Designing a nanobody against a DUF4251 domain-containing protein

Target, a DUF4251 domain-containing protein: MKRFVFFISMIFVLFSCASSKNVTQAEIDNLNALIESKTFEIEAEWAEPMVTNAMAQIANAGLLPIGSNAGNINLVGNSNFFKMKKDTVAAYLPYFGERQAGGSYGGTDIGIEFEGVPKDLVVSEDKENSYKISFKIKDKNTTTENYNVIVRVYPSLSSTIYVNSTQKNSIRYRGKVLKTSEEK

Starting nanobody, numbered sequentially along the chain: QVQLVESGGSLVQPGGSLRLSCAASGRDFSWFIIGWFRQAPGKEREFVAAILWPNSSANYADSAKGRFTLSRDNTKNTVYLQMNSLKPDDTAVYYCAAVNLGGISRGGLEFDYWGQGTQVTVSS

A model of the two together, with the target as the first chain:
């Protein structure tokens, strides 16, 4: 009796902790529907660039937004997006990092911007009832620059966007899914 | 193309005040560092002050701290340098300069865009 009650109590504690840390079935179902719709927008709240000597110098000069450091830059209040709309993707994401020696001369247009039909699009379930969306796409302005993009969306609608390119250091963004307006 | 146009340079007496303007145009300046340099006759160009667009604390050279204030007007894409308690040693051509935070030189803050300069002369 006492040992059986202890086991039940311990099981309830573990289940309660899992439920309070994890998501509800309603959140899982909503995420499934969102992913199946292929129509959503992410706004990044943080950029996580490669920490370089140049980025460290800027951080030490006190030039980054409040709460930022060389590897975690606050984007709140600055326009940015990742969108999926049926068979197309679009993004406008700020890039932070060093200019590559002997690389592209488009220093004024060094953000991450794309719009079009993604190549090699894969959507798969991942741990924590999340979805992983991976694809390849060309830069909008510099057609010789290609991106490998990985987007993760969680039932809480928290999201990450990872971008890799041969012409830029890898960068990650953290943000959230927003409701997309259909009016344009 | 990016253009930086300085204005407001003039002759002032020691202890006087002056406000320089730098009007930026030609693109979106989000995530640019915009700042001021100066060059006195026979001397090397030196850093005065800089700020990150859109929102950061300004950074000042020691010679500017406590006397100069950098501010901006986002509606006009303009950065201001308010200079108070001017000294003869502040006599120089003042240059506006800018660099995108996503294209910084490996060696540190090197500015890609420069204005034409505006003359500040402090003498009695």
């Amino acid at each position: 009796m006492k040992r059986f009650v202890f086991f039940i109590s311990m099981i309830f504690v573990l289940f309660s902790c899992a439920s309070s840390k994890n998501v509800t079935q309603a959140e899982i179902d909503n995420l499934n529907a969102l992913i199946e719709s292929k129509t959503f927008e992410i706004e990044a709240e943080w950029a996580e660039p490669m920490v370089t000597n140049a980025m460290a110098q800027i951080a030490n000069a006190g030039l980054l937004p409040i709460g930022s450091n060389a590897g975690n830059i606050n984007l709140v209040g600055n326009s940015n997006f990742f969108k999926m709309k049926k068979d197309t993707v679009a993004a406008y994401l700020p890039y932070f990092g060093e200019r590559q020696a002997g690389g592209s001369y488009g220093g004024t247009d060094i953000g991450i911007e794309f719009e079009g039909v993604p190549k090699d699009l894969v959507v798969s379930e991942d741990k924590e009832n999340s979805y992983k969306i991976s694809f390849k796409i060309k830069d909008k302005n510099t057609t010789t620059e290609n991106y490998n993009v990985i987007v993760r969306v969680y039932p809480s609608l928290s999201s990450t966007i990872y971008v890799n390119s041969t012409q830029k250091n890898s960068i990650r963004y953290r943000g959230k899914v927003l409701k997309t307006s259909e009016e344009k | 193309q990016v253009q930086l146009v300085e204005s407001g340079g003039s002759l002032v007496q020691p202890g006087g005040s002056l406000r320089l303007s730098c009007a930026a145009s030609g693109r979106d300046f989000s995530w640019f560092i915009i700042g001021w340099f100066r060059q006195a006759p026979g001397k090397e160009r030196e850093f005065v002050a800089a700020i990150l667009w859109p929102n950061s604390s300004a950074n000042y050279a020691d010679s500017a701290k406590g006397r100069f204030t950098l501010s901006r007007d986002n509606t006009k894409n303009t950065v201001y340098l308010q200079m108070n308690s001017l000294k003869p040693d502040d006599t120089a051509v003042y240059y506006c300069a800018a660099v995108n935070l996503g294209g910084i030189s490996r060696g540190g803050l090197e500015f890609d865009y420069w204005g034409q300069g505006t003359q500040v002369t402090v003498s009695s």

All structures and outcomes here come from a structure prediction model rather than from measurement, so real binding may differ.

Mutant 1. Asp112→Asn, in the binder's CDR3, ranks lower than the starting design, which remains the baseline. Asp112 forms a salt bridge with target Arg99, whereas Asn112 has no steady partner, and the backbone of binder Gly103 also loses its hydrogen bond to that arginine. Asparagine has nearly the shape of aspartate, so the missing negative charge is the likely cause.

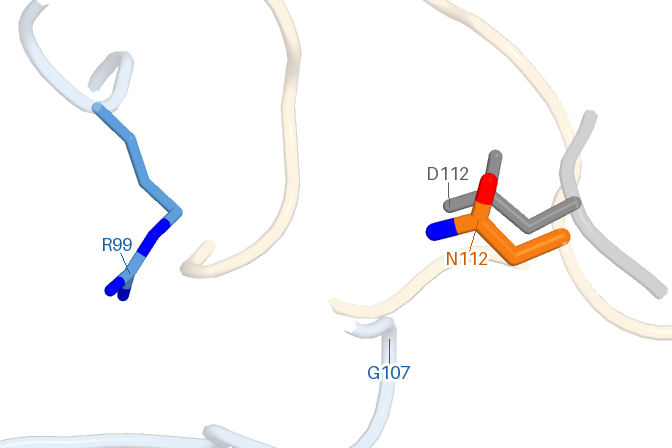
Asp112→Asn near target Arg99 and Gly107, with the old side chain gray, the new one orange and target residues blue. Dashes in these pictures mark polar contacts in a single prediction; a bond that most other predictions lack is treated as absent in the text.

Mutant 2. Ser57→Asn, in CDR2, gives higher predicted affinity and becomes the baseline. Both serine and asparagine only graze target Gly62 and Leu63, so their own contacts do not explain the gain. The effect may be indirect, since nearby binder Leu52 now also packs against target Leu64.

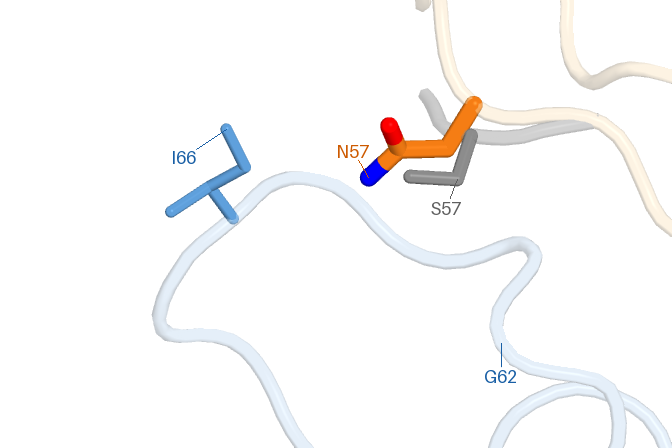
Ser57→Asn with target Gly62 and Ile66.

Mutant 3. Ala50→Asp, in CDR2, ranks far lower and is dropped. Ala50 lies just within reach of target Leu63. The mutant yields no reliable placement on the target, so its contacts cannot be read. One plausible reason is that a carboxylate beside a leucine must shed water without gaining a polar partner.

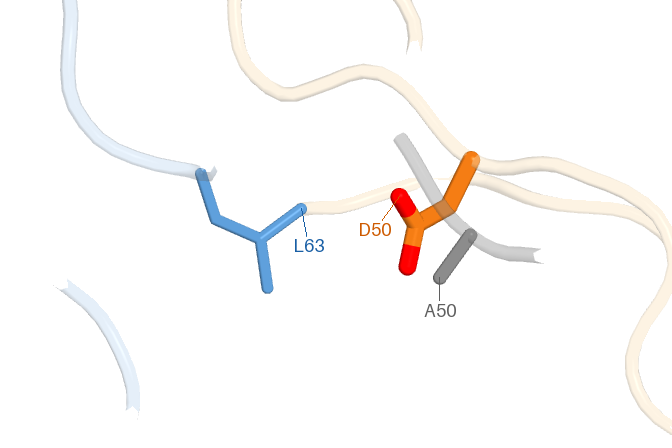
Ala50→Asp with target Leu63.

Mutant 4. Leu52→Ala, in CDR2, is computed to be strongly unfavorable. Leucine rests against the target loop at Leu63, Leu64 and Pro65, while alanine hardly reaches Leu63. Farther off, binder Leu101 and Gly103 lose their backbone hydrogen bonds with target Gly97. New polar contacts, including a salt bridge from binder Arg106 to target Glu98, apparently cannot make up for these losses, and Leu52 stays.

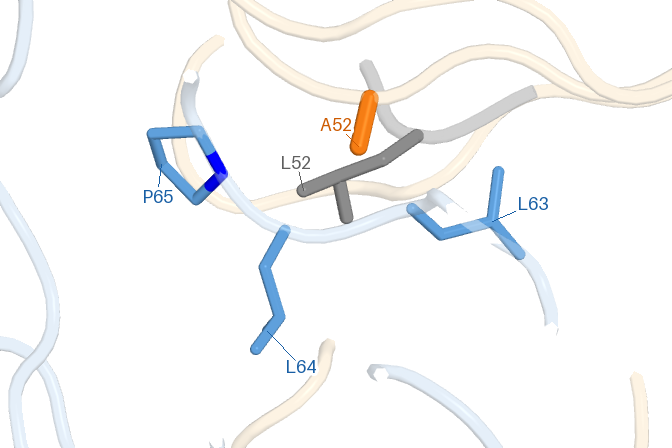
Leu52→Ala beside target Leu63, Leu64 and Pro65.

Mutant 5. With Gly102→Asp in CDR3, predicted affinity is much lower, and glycine is kept. Gly102 sits lightly along target Tyr95, Phe96 and Gly97. Aspartate makes only glancing contacts, including with the like-charged target Asp109, and binder Leu101, Gly103 and Ile104 all lose their backbone bonds with target Gly97. A side chain here, especially an acidic one, probably disturbs the close fit of the two chains.

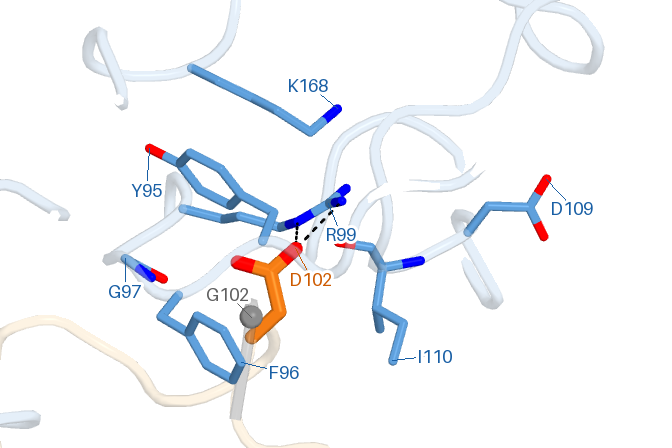
Gly102→Asp among target residues including Tyr95, Gly97, Asp109 and Ile110.

Mutant 6. Leu52→Trp ranks far below the baseline and is set aside. Tryptophan keeps leucine's contacts with target Leu63, Leu64 and Pro65, reaches Phe96 and hydrogen-bonds to the Leu63 backbone. However, the binder shifts, and despite some new packing its Trp31 leaves target Pro65, Ile73 and Leu75. Together with the alanine result, this suggests a space suited to a medium-sized hydrophobic side chain.

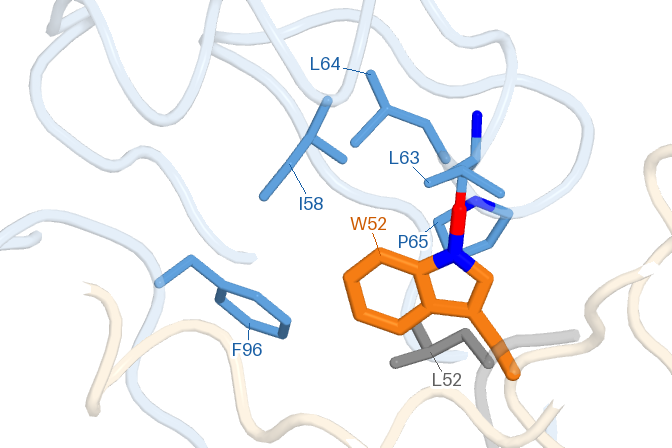
Leu52→Trp, with the old binder laid onto the new pose, near target Leu63, Leu64, Pro65 and Phe96.

Mutant 7. Asn55→Ser, in CDR2, leaves predicted affinity about the same and is not carried forward. Asparagine skims target Leu64, Pro65 and Ile66, whereas serine hydrogen-bonds to the backbone of target Leu63. Losses elsewhere, such as the packing of binder Leu52 against target Pro65, may cancel the benefit.

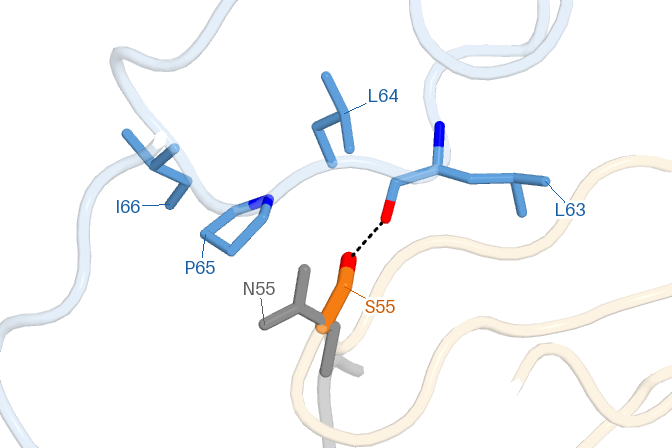
Asn55→Ser along target Leu63, Leu64, Pro65 and Ile66.

Mutant 8. Pro54→Phe, in CDR2, is computed to be favorable and joins Asn57 in the baseline. Proline only brushes target Asn78, but the phenyl ring lies against Pro65, Gly77 and Asn78. Binder Asn57 now packs against target Leu63 and hydrogen-bonds to the backbone of Leu63 and Leu64, although binder Leu52 and Ile104 give up some packing. The ring probably helps by covering surface that proline cannot reach.

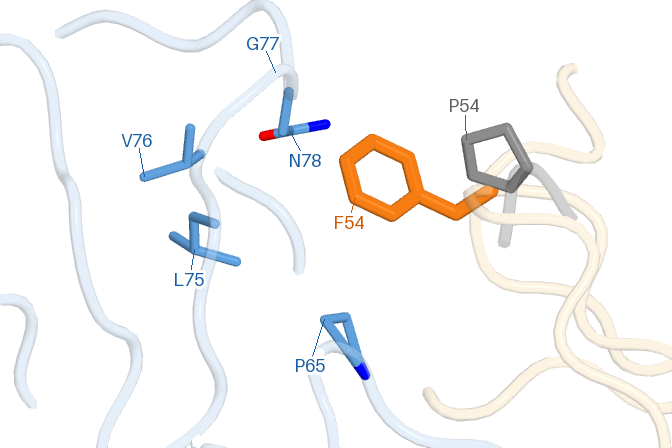
Pro54→Phe with target Pro65 and the stretch from Leu75 to Asn78.

Mutant 9. Predicted affinity is far lower for Trp31→Leu in CDR1, so tryptophan remains. Its indole spans target Pro65, Ile73, Leu75, Asn78, Pro94 and Phe96, of which leucine retains only Pro94 and Phe96. Binder Ile33 and Asn57 lose contacts too. Being hydrophobic seems insufficient here, as it takes a broad side chain to bridge these separate segments of the target.

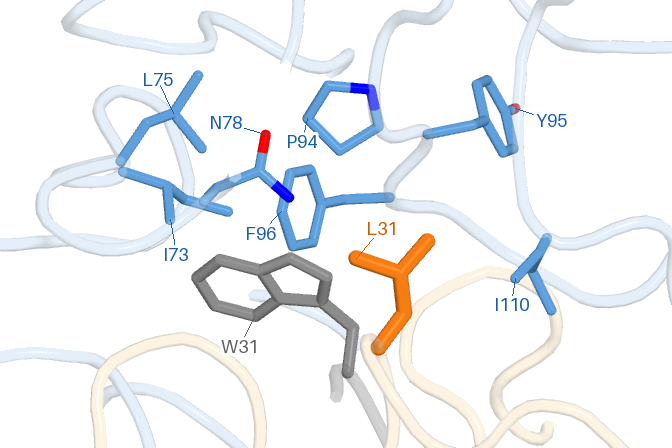
Trp31→Leu facing target Ile73, Leu75, Asn78, Pro94 and Phe96.

Mutant 10. Asn57→Asp ranks much lower and is discarded. Asparagine's hydrogen bonds to the backbone of target Leu63 and Leu64 disappear, as does its packing against Leu63, and aspartate rests on target Ile66 instead. An amide can donate hydrogen bonds to backbone carbonyls, while a carboxylate cannot and is repelled by them. That difference likely separates these similarly shaped residues.

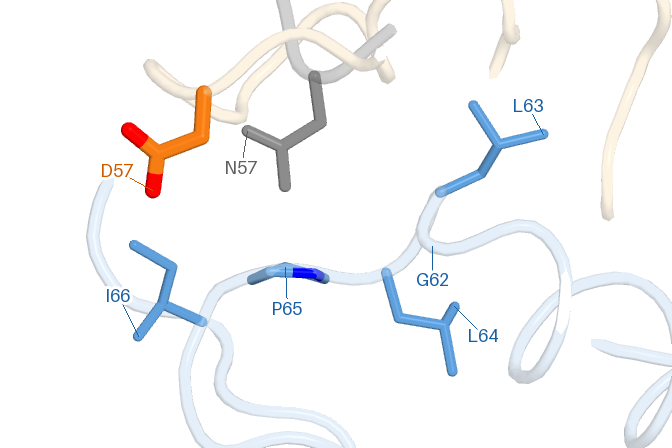
Asn57→Asp beside the target segment from Gly62 to Ile66.

Mutant 11. Leu101→Phe, in CDR3, is computed to be highly unfavorable, and leucine stays. Leu101 packs against target Ile58 and Phe96 and pairs its backbone with Gly97. Phenylalanine additionally reaches target Met55, Leu64 and Ile73 but loses that backbone bond, while binder Asn59 and Ile104 lose some packing. The bulkier ring may push the main chain out of position, which shows how touching more residues can go with a poorer fit.

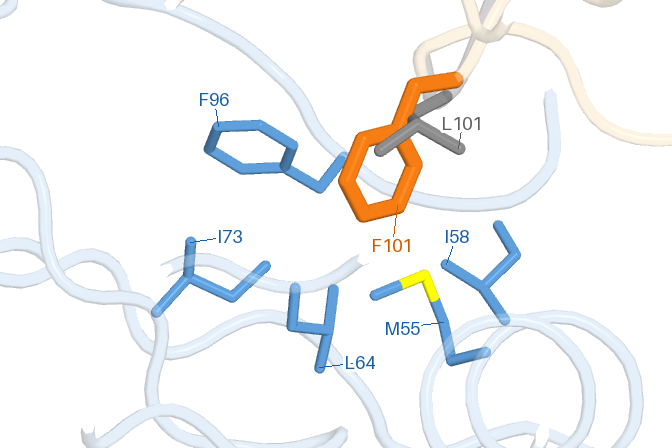
Leu101→Phe among target Met55, Ile58, Leu64, Ile73 and Phe96.

Mutant 12. Leu109→Val, in CDR3, ranks level with the baseline and is not adopted. Both residues contact Ile58 on the target helix, and valine trades a backbone hydrogen bond to target Gln57 for packing against Ala54. Elsewhere, binder Gly102 gains a hydrogen bond and Asn57 loses one. Either aliphatic side chain appears adequate here.

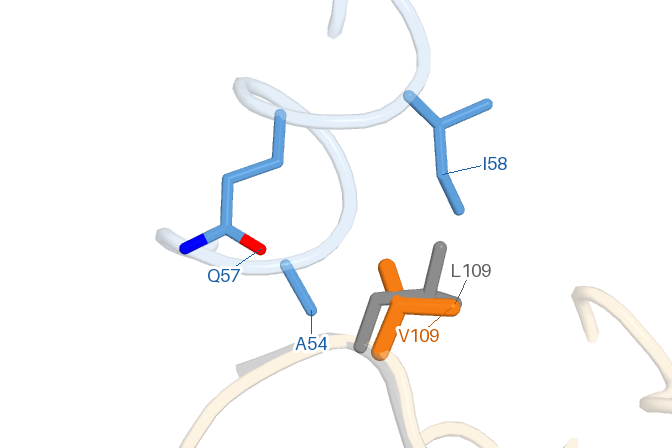
Leu109→Val next to target Ala54, Gln57 and Ile58.

Mutant 13. Phe54→Met + Ile104→Asn lowers predicted affinity, and neither mutation is kept. In CDR2, methionine only skirts target Val76, Gly77 and Asn78, losing the ring's packing. In CDR3, Asn104 still meets target Ala54 but lacks isoleucine's contact with Met55 and its backbone bonds with Gly97 and Arg99. Binder Gly103 also loses its bond with target Gly97. Both sites lose contacts, so the cost cannot be assigned to either alone.

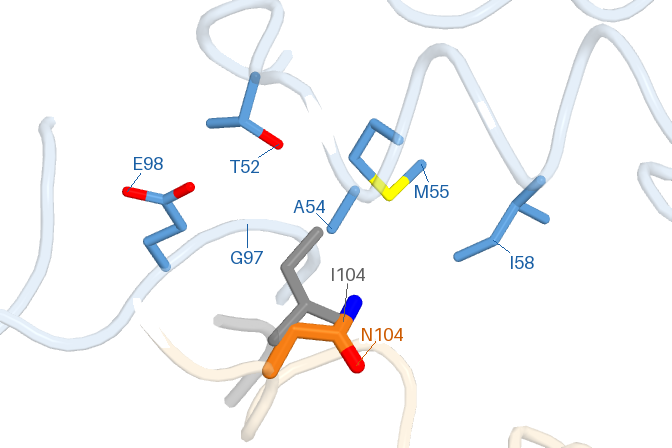
Ile104→Asn with target Ala54, Met55, Ile58 and Gly97.

Mutant 14. Asn100→His + Ile104→Leu, both in CDR3, ranks higher, and the pair enters the baseline. Histidine packs against target Ile110, which asparagine scarcely reaches. Leu104 preserves isoleucine's contacts with target Ala54 and Met55 and the backbone bonds with Gly97 and Arg99, and adds packing against Ile58 and Gly97. Fuller packing around an intact backbone pairing plausibly explains the gain, though neither mutation is tested alone.

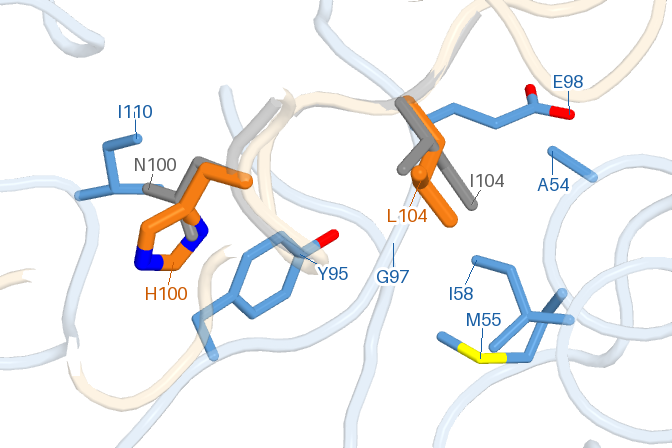
Asn100→His + Ile104→Leu with target Ala54, Met55, Ile58, Gly97 and Ile110.

Mutant 15. Phe32→Tyr, in CDR1, is computed to be neutral, and the baseline stands. Neither ring makes lasting contact with the target, which fits the small effect of an added hydroxyl. Nearby changes seem to balance out: binder Asp28 gains a hydrogen bond to target Tyr92, while binder Arg27 loses its bond to target Gly107 and binder Leu52 leaves target Pro65.

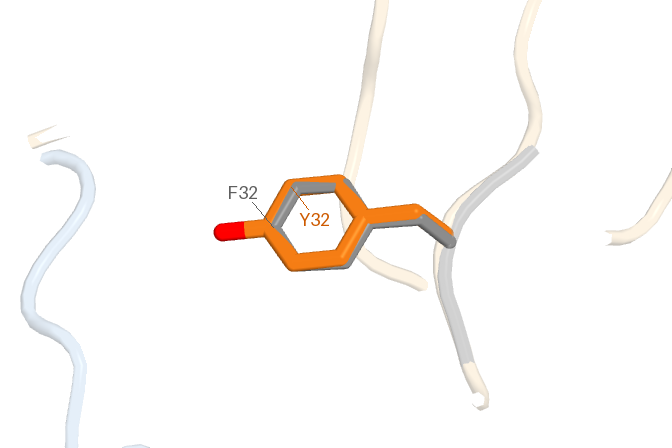
Phe32→Tyr, with no target residue close enough to be drawn.

Mutant 16. For Gly102→Glu, predicted affinity is lower, so glycine stays. In place of glycine's light contacts, glutamate packs against target Tyr95 and Ile110 and hydrogen-bonds to the Tyr95 backbone. Yet binder Asn57 loses its hold on target Leu63 and Leu64, and binder Arg27 its bond to target Gly107. As with aspartate, fitting an acidic side chain here seems to cost contacts elsewhere.

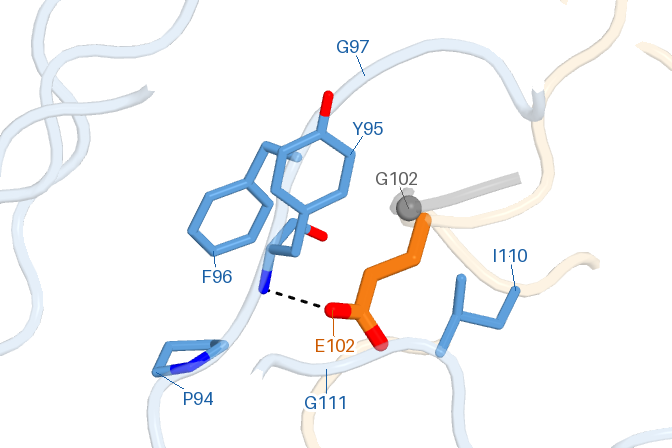
Gly102→Glu near target Tyr95, Phe96, Gly97 and Ile110.

Mutant 17. Gly103→Tyr, in CDR3, ranks about the same and is not retained. Tyrosine keeps glycine's backbone hydrogen bonds to target Gly97 and Arg99, and adds packing against target Arg99, Gly106, Gly107 and Ile110. The preserved bonds may be why so large a residue is tolerated, but the contacts do not explain why the extra packing brings no gain.

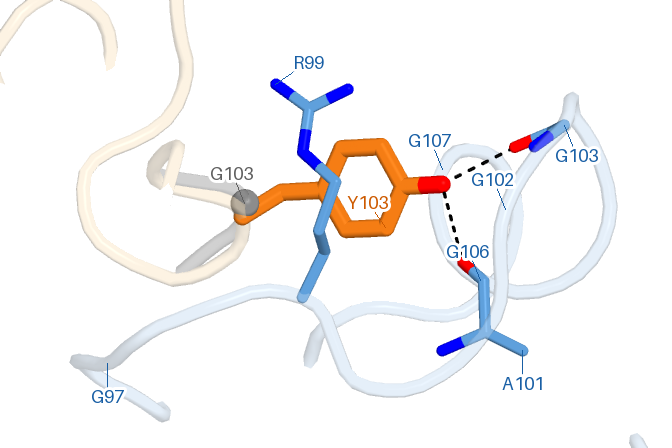
Gly103→Tyr with target Gly97, Arg99, Gly106 and Gly107.

Mutant 18. Ser105→Pro, in CDR3, leaves predicted affinity essentially unchanged, and serine is kept. Serine hydrogen-bonds to target Arg99, whereas proline packs against it. Binder Arg27 loses its bond to target Gly107, and binder Leu104 its packing against target Gly97. The serine hydroxyl therefore looks dispensable.

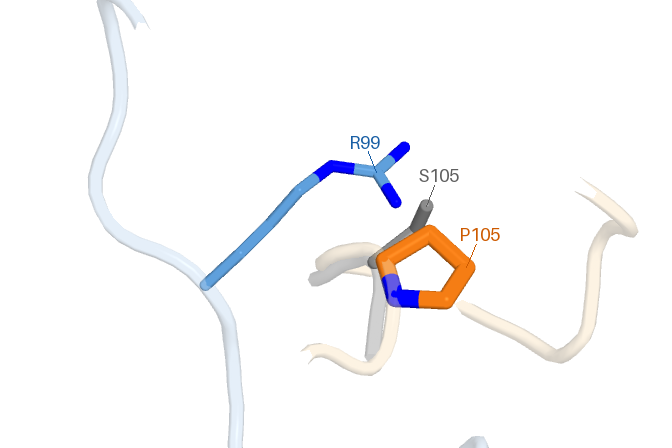
Ser105→Pro beside target Arg99.

The best design overall is mutant 14, which carries Pro54→Phe + Ser57→Asn + Asn100→His + Ile104→Leu. It ranks far higher than the starting nanobody, and its interface is predicted with confidence.

Final sequence: QVQLVESGGSLVQPGGSLRLSCAASGRDFSWFIIGWFRQAPGKEREFVAAILWFNSNANYADSAKGRFTLSRDNTKNTVYLQMNSLKPDDTAVYYCAAVHLGGLSRGGLEFDYWGQGTQVTVSS

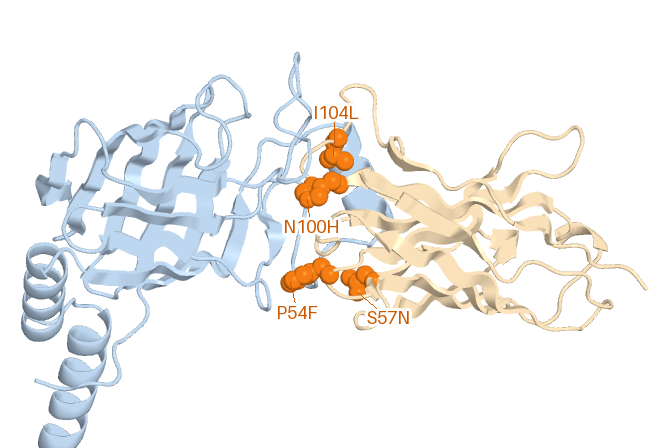
The whole final complex, with the target pale blue, the binder pale orange and side chains that differ from the start as orange spheres.

Against this target, the predictions favor well-sized hydrophobic side chains around a pairing of backbones. Binder residues 101, 103 and 104 hydrogen-bond through their main chain to the target loop at Gly97 and Arg99, while the negative charge of binder Asp112 pairs with that arginine. Leucine is favored at binder position 101, between target Ile58 and Phe96, with glycine following at 102. Binder His100 and Leu104 are favored as a pair, reaching target Ile110 and the helix around Met55, respectively.

In CDR1 and CDR2, the predictions favor a broad tryptophan at 31 over the target patch containing Ile73, Leu75 and Phe96, and an aromatic ring at 54 against target Pro65, Gly77 and Asn78. The target loop from Leu63 to Pro65 is best served by a medium-sized leucine at binder position 52 and a neutral amide at 57 that can bond to its backbone.

The modelled results argue against acidic residues at binder positions 50, 57 and 102, against removing the charge at 112, and against shrinking 31 or 52 or enlarging 52 or 101. Positions 32, 55, 103, 105 and 109 accept the substitutions tried with little predicted effect. Added contacts are best avoided when they come at the cost of Trp31's packing or the CDR3 backbone bonds.